User: How can an antibody grip a surface where greasy helix and strand side chains lie beside polar loops? The target is the allosteric (dimerisation) domain of bacterial 2-isopropylmalate synthase, LeuA.

Target: MKLSLYQVHAVTEGTDAQATVSVKIEENDRTTVGQSADTDTLVASANAYLNALNKMLIKREKKSLYKNIEHQKIKGGV

Starting antibody Fv: VH: QVQLVQSGAELKKPGSSVKVSCKASGYTSSDTYDNWVKQAPGQGLEWIGRIRSYNGKTHYNQDFKDKATLTVDKSTNTAYMELSSLRSEDTAVYYCARIDFFSLDDWGQGTLVTVSS VL: DIQMTQSPSTLSASVGDRVTITCKASENIHIFLSWYQQKPGKAPKLLIYGASSLQTGVPSRFSGSGSGTDFTLTISSLQPDDFATYYCGQLNPSSFTFGQGTKVEVK

Predicted starting complex, target first:
């Protein structure tokens, strides 16, 4: 799993400055993007990463499940 | 490209203070944190604290909260660290560095502060 | 605070050797671990971020692996330029913690 995009966009000065963070991660041919916002850029970054990670884990599980179902169909003919 | 240039070496007496600067150049405007790191002679790296360049908000290592004061001048893209009540154990090289994705990706060249009587 | 423990403290190696340095966190830090190289009289240089991502300009003989609490830096074939001290570091919103360092020196 590899980080491929990290973007931080700050809100304008003068009020409660808020950072919007986008994180893109890659695993093999799969990619996911997580986004978050917080007045603390590091918190926004951590949450954006966790959001992307959670989406990737869901994709990993679905692909594994489909692969296991396909293999079971083949082996079920045994 | 970000380049961090620190002020020159300092020789100080015990009990005095010192202010080290860290000027960023080649930097495109974005929200980031300027971190300060201590390395005593022959020792490892010790984090002092960080300051958010956008709004001046700080977080300190508890061991340094009574020793170091971090400020930033956004108009000149310069971060500052002041060390107060200097003692011999404050003799070290001090680095500034910037965060990108939970890592310190750009470092200043370091500033040697020597405290001797 | 999160403690970072590196091993070994010192490592003697020859050019061409495969070098492995480990870093253990006192609690789960996900992939929020970075590796730094420092040569005498120079500032540290970022090698690996996000546990396994290679920083721009860093030779591909460097690689990082691990997640959670156990992390590894590997140099696949040591070069003369790689004799240095290596640090792991973890950063969270409130703090930053370095390992104590691993000196890689000529055998």
């Amino acid at each position: 799993m590899k980080l491929s995009l990290y973007q931080v966009h700050a809100v304008t000065e003068g009020t409660d400055a808020q950072a919007t963070v986008s994180v893109k991660i890659e695993e093999n041919d799969r990619t996911t993007v997580g986004q978050s916002a917080d007045t603390d850029t590091l918190v926004a970054s951590a949450n954006a990463y966790l959001n992307a990670l959670n989406k990737m884990l869901i994709k990993r599980e679905k692909k594994s499940l489909y692969k296991n179902i396909e293999h079971q169909k083949i082996k079920g003919g045994v | 490209q970000v380049q961090l240039v620190q002020s020159g070496a300092e020789l100080k007496k015990p009990g005095s203070s010192v202010k080290v600067s860290c000027k960023a150049s080649g930097y495109t405007s974005s929200d980031t944190y300027d971190n300060w790191v201590k390395q005593a002679p022959g020792q490892g790296l010790e984090w002092i604290g960080r300051i958010r360049s956008y709004n001046g908000k700080t977080h300190y290592n508890q061991d340094f909260k009574d020793k170091a004061t971090l400020t930033v001048d956004k108009s000149t893209n310069t971060a500052y660290m002041e060390l107060s009540s200097l003692r011999s154990e404050d003799t070290a090289v001090y680095y500034c560095a910037r965060i990108d994705f939970f890592s310190l990706d750009d470092w200043g060249q370091g500033t040697l502060v020597t405290v001797s009587s | 605070d999160i403690q970072m423990t590196q091993s070994p403290s010192t490592l003697s190696a020859s050019v061409g050797d495969r070098v492995t340095i480990t870093c253990k966190a006192s609690e789960n830090i996900h992939i929020f671990l970075s590796w730094y190289q420092q040569k005498p009289g120079k500032a540290p240089k970022l090698l690996i971020y996000g546990a396994s991502s290679l920083q721009t300009g860093v030779p591909s003989r460097f690689s990082g692996s691990g997640s959670g609490t156990d992390f590894t830096l590997t140099i696949s074939s040591l070069q003369p330029d790689d004799f240095a001290t290596y640090y792991c570091g973890q950063l969270n919103p409130s703090s930053f913690t370095f390992g104590q360092g691993t000196k890689v020196e000529v055998k």

Expert: It has to bury nonpolar surface without stranding polar groups. All structures and effects here come from computation, not experiment. H: and L: mark the antibody's heavy and light chains, each numbered sequentially; target residues have no prefix. Each step is compared with the parent sequence, the best so far.

User: H:Phe101 in CDR-H3 rests on Leu3 and Tyr6, and framework L:Tyr49 on Leu3. Are H:F101Y and L:Y49D together expected to increase affinity?

Expert: No; a decrease is expected, and no reliable pose emerges. Both replacements add polarity near Leu3, which may be costly to bury.

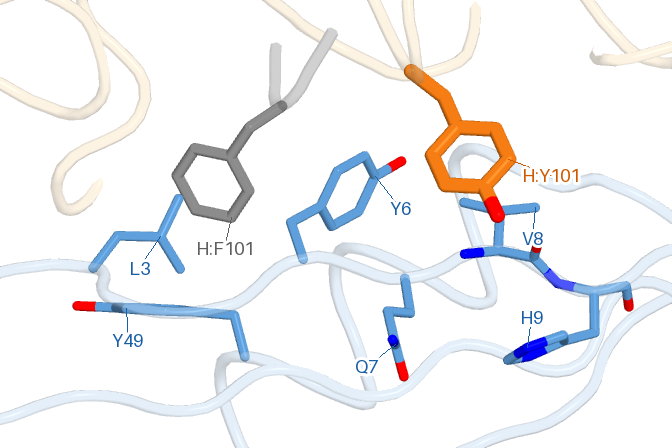
H:F101Y near Leu3, Tyr6 and Tyr49, with the old side chain gray, the new one orange and the target blue. Only one of the repeated predictions is pictured each time, with dashes for its possible hydrogen bonds; a bond that most other predictions lack is treated as absent in the text.

User: H:Tyr33 contacts Thr41 and Leu42, hydrogen-bonding to Asp40 and the Thr41 backbone. H:Tyr54 touches Ala17 and bonds to the Thr12 backbone. Rate H:Y33F with H:Y54F: helps, hurts, or neutral?

Expert: Predicted to hurt, leaving the pose uncertain. Phenylalanine lacks the hydrogen-bonding hydroxyl, and either loss could matter.

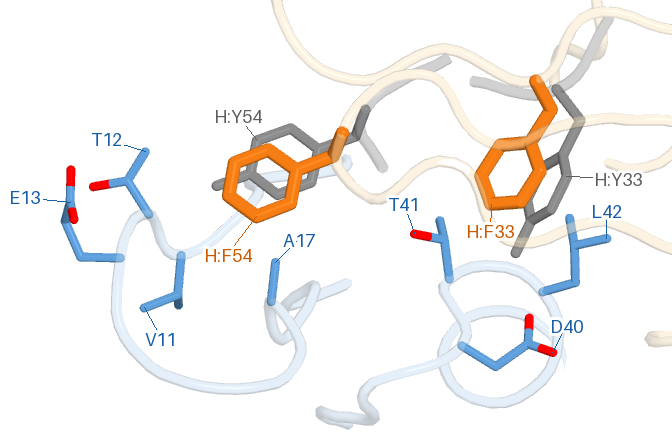
H:Y33F and H:Y54F near Thr12, Ala17, Asp40 and Thr41.

User: L:Phe32 lies against Ala46 and Tyr49. True or false: L:F32Y, with H:Y33E beside Asp40, would boost predicted affinity.

Expert: False; it goes down, with no dependable model. Glutamate may repel Asp40, or the added hydroxyl may suit the helix poorly.

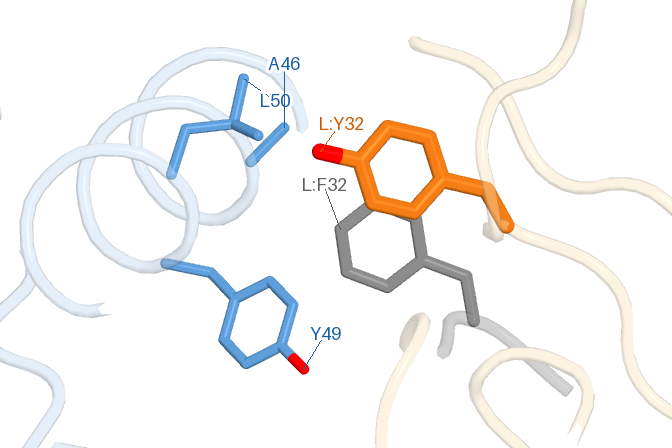
L:F32Y near Ala46, Tyr49 and Leu50.

User: L:Asn92 grazes Leu42. Is L:N92L, with H:F101Y again over Leu3 and Tyr6, expected to increase affinity?

Expert: No; a decrease is expected, and the placement is unclear. H:F101Y now appears in two setbacks, casting suspicion on its hydroxyl, though it is never tested alone.

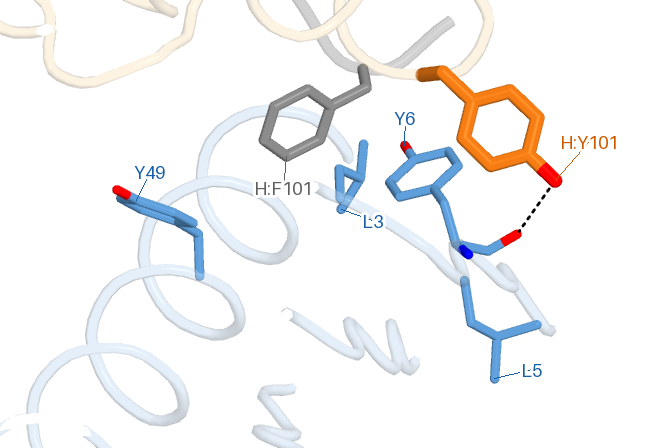
H:F101Y near Leu3, Tyr6 and Tyr49.

User: L:Ile31 touches Tyr49, while H:Tyr54 meets Thr12 and Ala17. Rate L:I31L with H:Y54T.

Expert: The prediction is that it hurts, with no settled pose. Threonine may be too short to reach the target loop, though leucine's different branching could also contribute.

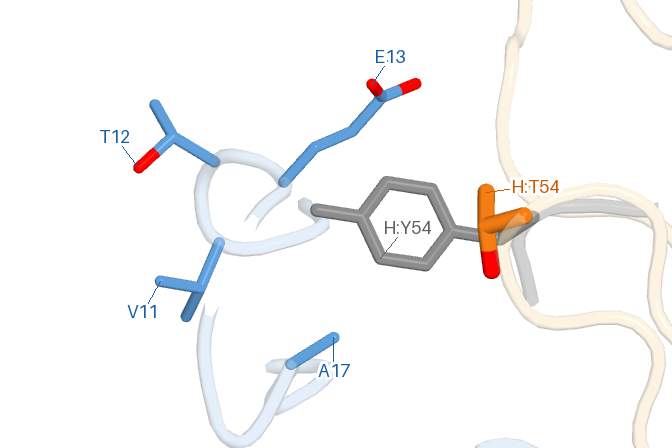
H:Y54T near Thr12 and Ala17.

User: L:Leu91 in CDR-L3 presses on Leu42. True or false: L:L91G would boost predicted affinity.

Expert: False; it falls, and the complex cannot be modelled reliably. Removing the side chain probably leaves a cavity beside Leu42 and loosens the loop.

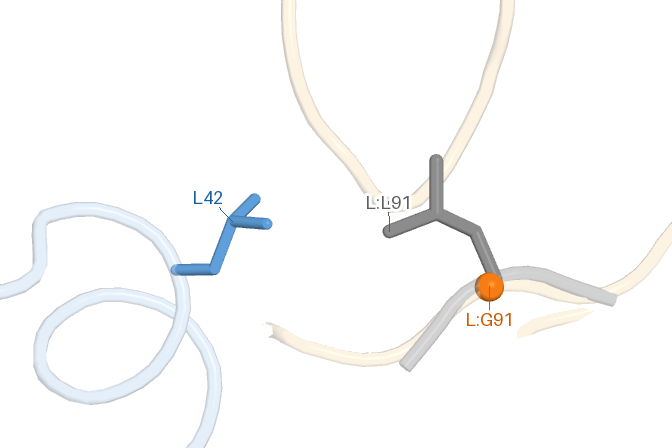
L:L91G beside Leu42.

User: L:His30 only brushes Leu50. Is L:H30R, with L:L91I at the Leu42 contact, expected to increase affinity?

Expert: Yes, an increase is expected, and both join the parent sequence. L:Arg30 lies against Leu50, perhaps through its long aliphatic stem, while L:Ile91 keeps Leu42 covered. Their contributions cannot be separated.

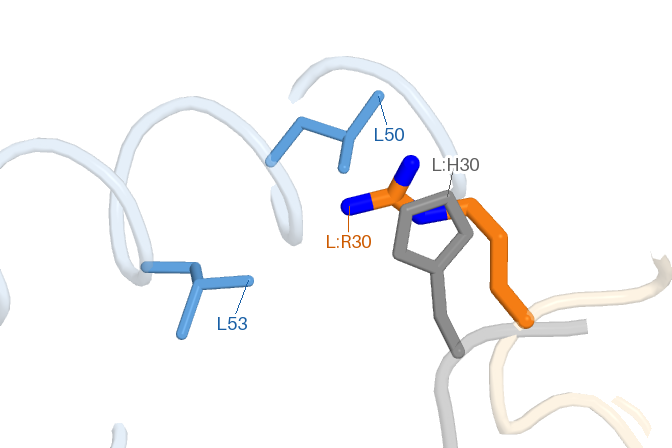
L:H30R near Leu50 and Leu53.

User: Rate L:I31P, where CDR-L1's isoleucine meets Tyr49.

Expert: Predicted to hurt, with no trustworthy pose. Proline offers the ring less reach and may distort the loop.

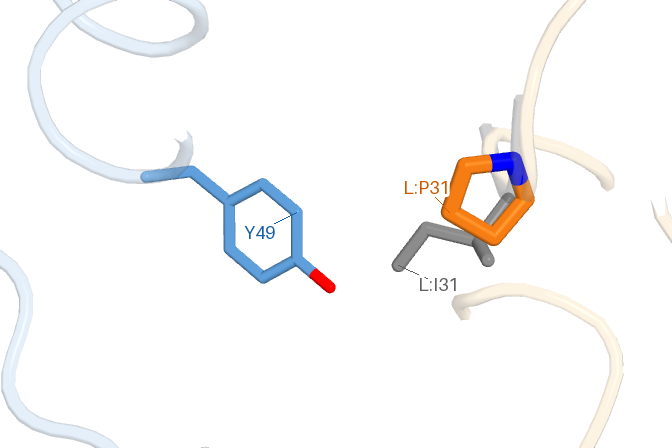
L:I31P beside Tyr49.

User: L:Ile31 contacts Tyr49, and L:Tyr49 contacts Leu3. True or false: L:I31D with L:Y49E would boost predicted affinity.

Expert: False; it drops sharply, and the binding geometry is unresolved. Carboxylates are probably expensive to strip of water against these hydrophobic partners.

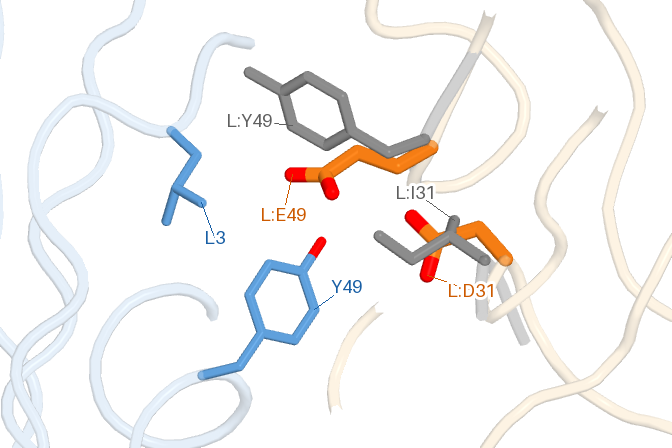
L:I31D and L:Y49E near the target's Tyr49 and Leu3.

User: L:Phe32 also leans on Tyr49. Is L:F32R expected to increase affinity?

Expert: No; a large decrease is expected, without a credible pose. This helix face seems to prefer a nonpolar ring to a flexible, charged chain.

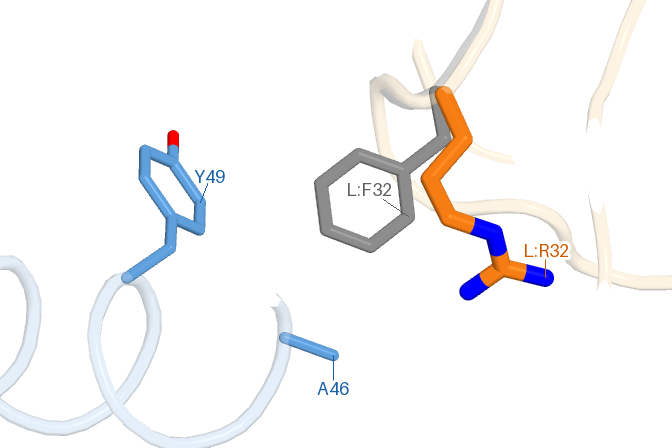
L:F32R near Ala46 and Tyr49.

User: In CDR-H2, H:Arg50 skims Leu42 and H:Asn55 hydrogen-bonds to the Gly14 backbone. Rate H:R50V with H:N55E.

Expert: It hurts in the prediction, and the contacts are uncertain. Glutamate lacks asparagine's side-chain donor, and valine removes a positive charge from the vicinity of Asp40; either might be responsible.

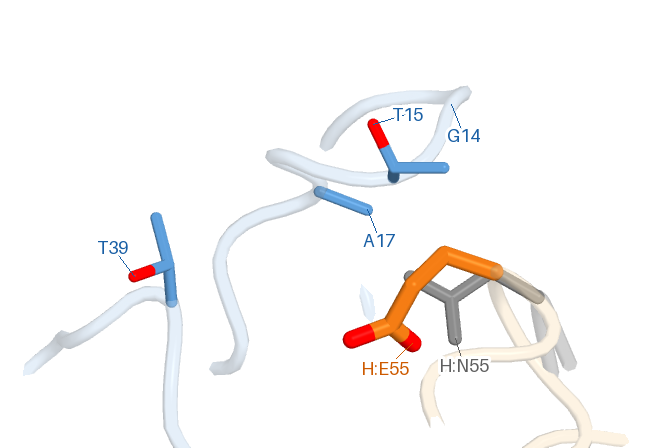
H:N55E near Gly14 and Thr15.

User: H:Asp100 now makes only glancing contact with Tyr6. True or false: H:D100G would boost predicted affinity.

Expert: True, it goes up, and the replacement stays. Glycine hardly meets Tyr6 either, but H:Arg50 gains a salt bridge to Asp40 and L:Phe96 reaches Leu42. H:Tyr33 trades its Leu42 contact for a Thr41 backbone bond. Shedding the charge or freeing CDR-H3 may let the interface settle.

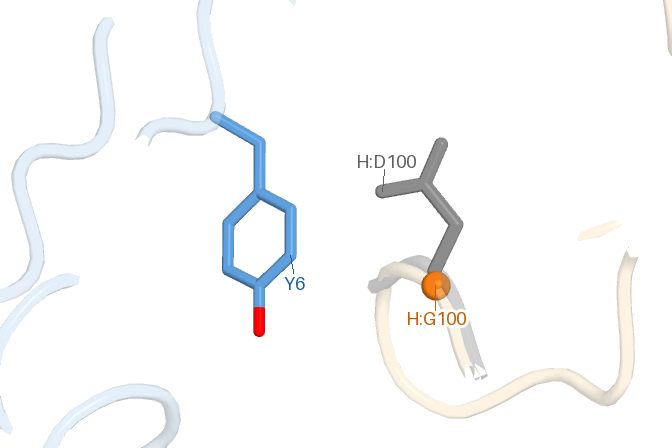
H:D100G beside Tyr6.

User: H:Ile99 sits on Leu42, and L:Ser53 in CDR-L2 has no consistent partner. Are H:I99L and L:S53F together expected to increase affinity?

Expert: Yes, an increase is expected, and both carry forward. H:Leu99 retains Leu42, while L:Phe53 covers Met1, Lys2 and Leu3. H:Asp31 picks up His9, H:Phe101 Ser45, and L:Pro93 Asp40. The added packing apparently outweighs losing the Asp40 salt bridge and H:Tyr33's hydrogen bonds.

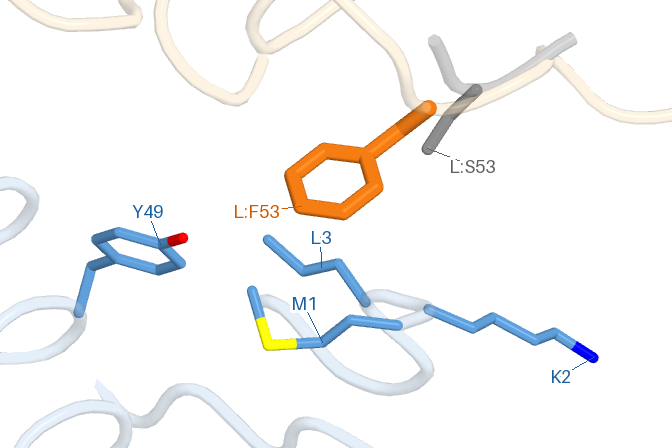
L:S53F near Met1, Lys2 and Leu3.

User: H:Tyr33 now rests on Thr41, and L:Phe53 spans Met1 to Leu3. Rate H:Y33N with L:F53Q.

Expert: About neutral in the prediction, so the parent sequence stands. H:Asn33 hydrogen-bonds to Thr41; L:Gln53 leaves Met1 but keeps Lys2 and Leu3, bonding to the latter's backbone. The Asp40 salt bridge returns, while H:Asp31 loses Val8 and His9, and H:Asn55 its Gly14 bond. Gains and losses seem to cancel.

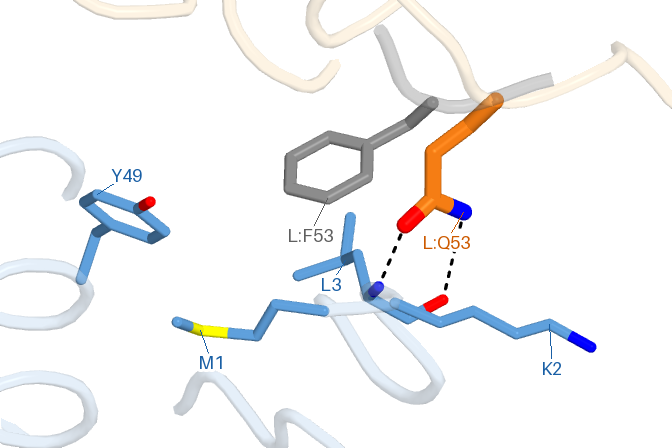
L:F53Q near Met1, Lys2 and Leu3.

User: H:Gly100 is just within reach of Tyr6, and L:Tyr49 abuts Leu3. True or false: H:G100I with L:Y49W would boost predicted affinity.

Expert: False; it falls steeply, with no convincing pose. Both add bulk, so crowding is plausible, as is lost loop flexibility.

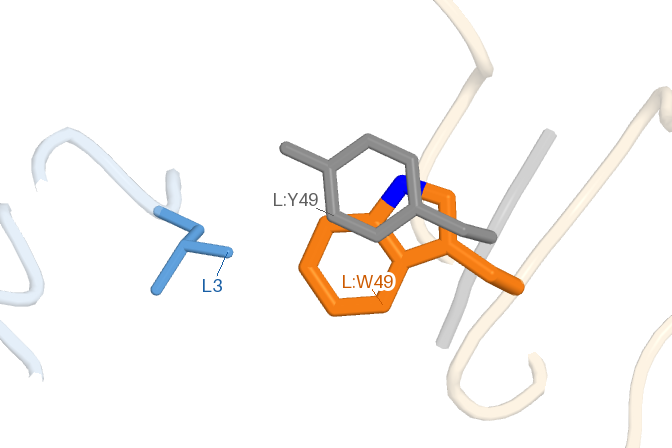
L:Y49W beside Leu3.

User: Is L:F53L, where the ring covers Met1, Lys2 and Leu3, expected to increase affinity?

Expert: No; a decrease is expected. Leucine only grazes those residues. It probably lacks both phenylalanine's broad face and glutamine's compensating hydrogen bond.

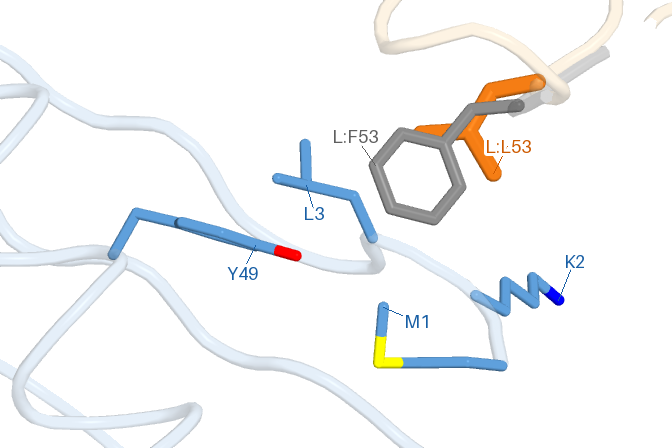
L:F53L near Met1, Lys2 and Leu3.

User: H:Asp31 in CDR-H1 contacts Val8, His9 and Ala10, hydrogen-bonding to the Ala10 backbone. Rate H:D31A.

Expert: Predicted to hurt. Alanine keeps Val8 and Ala10, and its backbone bonds to Thr41, but His9 and the Ala10 bond are lost, as is L:Pro93's contact with Leu42. The carboxylate likely anchors this strand.

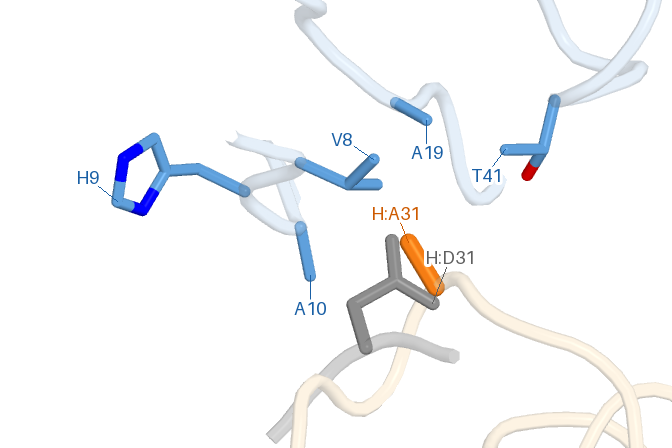
H:D31A near Val8, His9, Ala10 and Thr41.

User: Which design comes out best?

Expert: The one carrying H:I99L, H:D100G, L:H30R, L:S53F and L:L91I. It is predicted to bind far better than the start, with moderate confidence in the modelled interface.

Final sequence: VH: QVQLVQSGAELKKPGSSVKVSCKASGYTSSDTYDNWVKQAPGQGLEWIGRIRSYNGKTHYNQDFKDKATLTVDKSTNTAYMELSSLRSEDTAVYYCARLGFFSLDDWGQGTLVTVSS VL: DIQMTQSPSTLSASVGDRVTITCKASENIRIFLSWYQQKPGKAPKLLIYGASFLQTGVPSRFSGSGSGTDFTLTISSLQPDDFATYYCGQINPSSFTFGQGTKVEVK

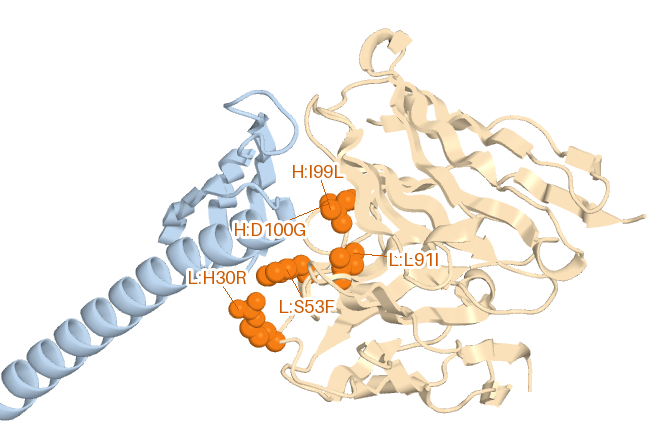
The final complex, with the target pale blue, the binder pale orange and replaced side chains as orange spheres.

User: What does this target want from a binder?

Expert: The predictions favor a hydrophobic core with polar edges. H:Leu99, H:Phe102, L:Ile91 and L:Pro93 surround Leu42. H:Phe101, L:Ile31 and L:Phe32 cover the helix around Ala46 and Tyr49, while L:Tyr49 and L:Phe53 meet Leu3.

At the edge, they favor hydrogen-bonding residues facing exposed backbone: H:Asp31 at Ala10, H:Tyr54 at Thr12, H:Asn55 at Gly14 and Thr15, and H:Arg52 at Ala17 and Gln18. Glycine suits H:100, and H:33 appears negotiable.

They disfavor charge at L:32, proline at L:31, glycine at L:91, leucine at L:53 and alanine at H:31. On evidence from paired replacements only, they also discourage acids at L:31 and L:49, a hydroxyl at H:101, and extra bulk at H:100 and L:49.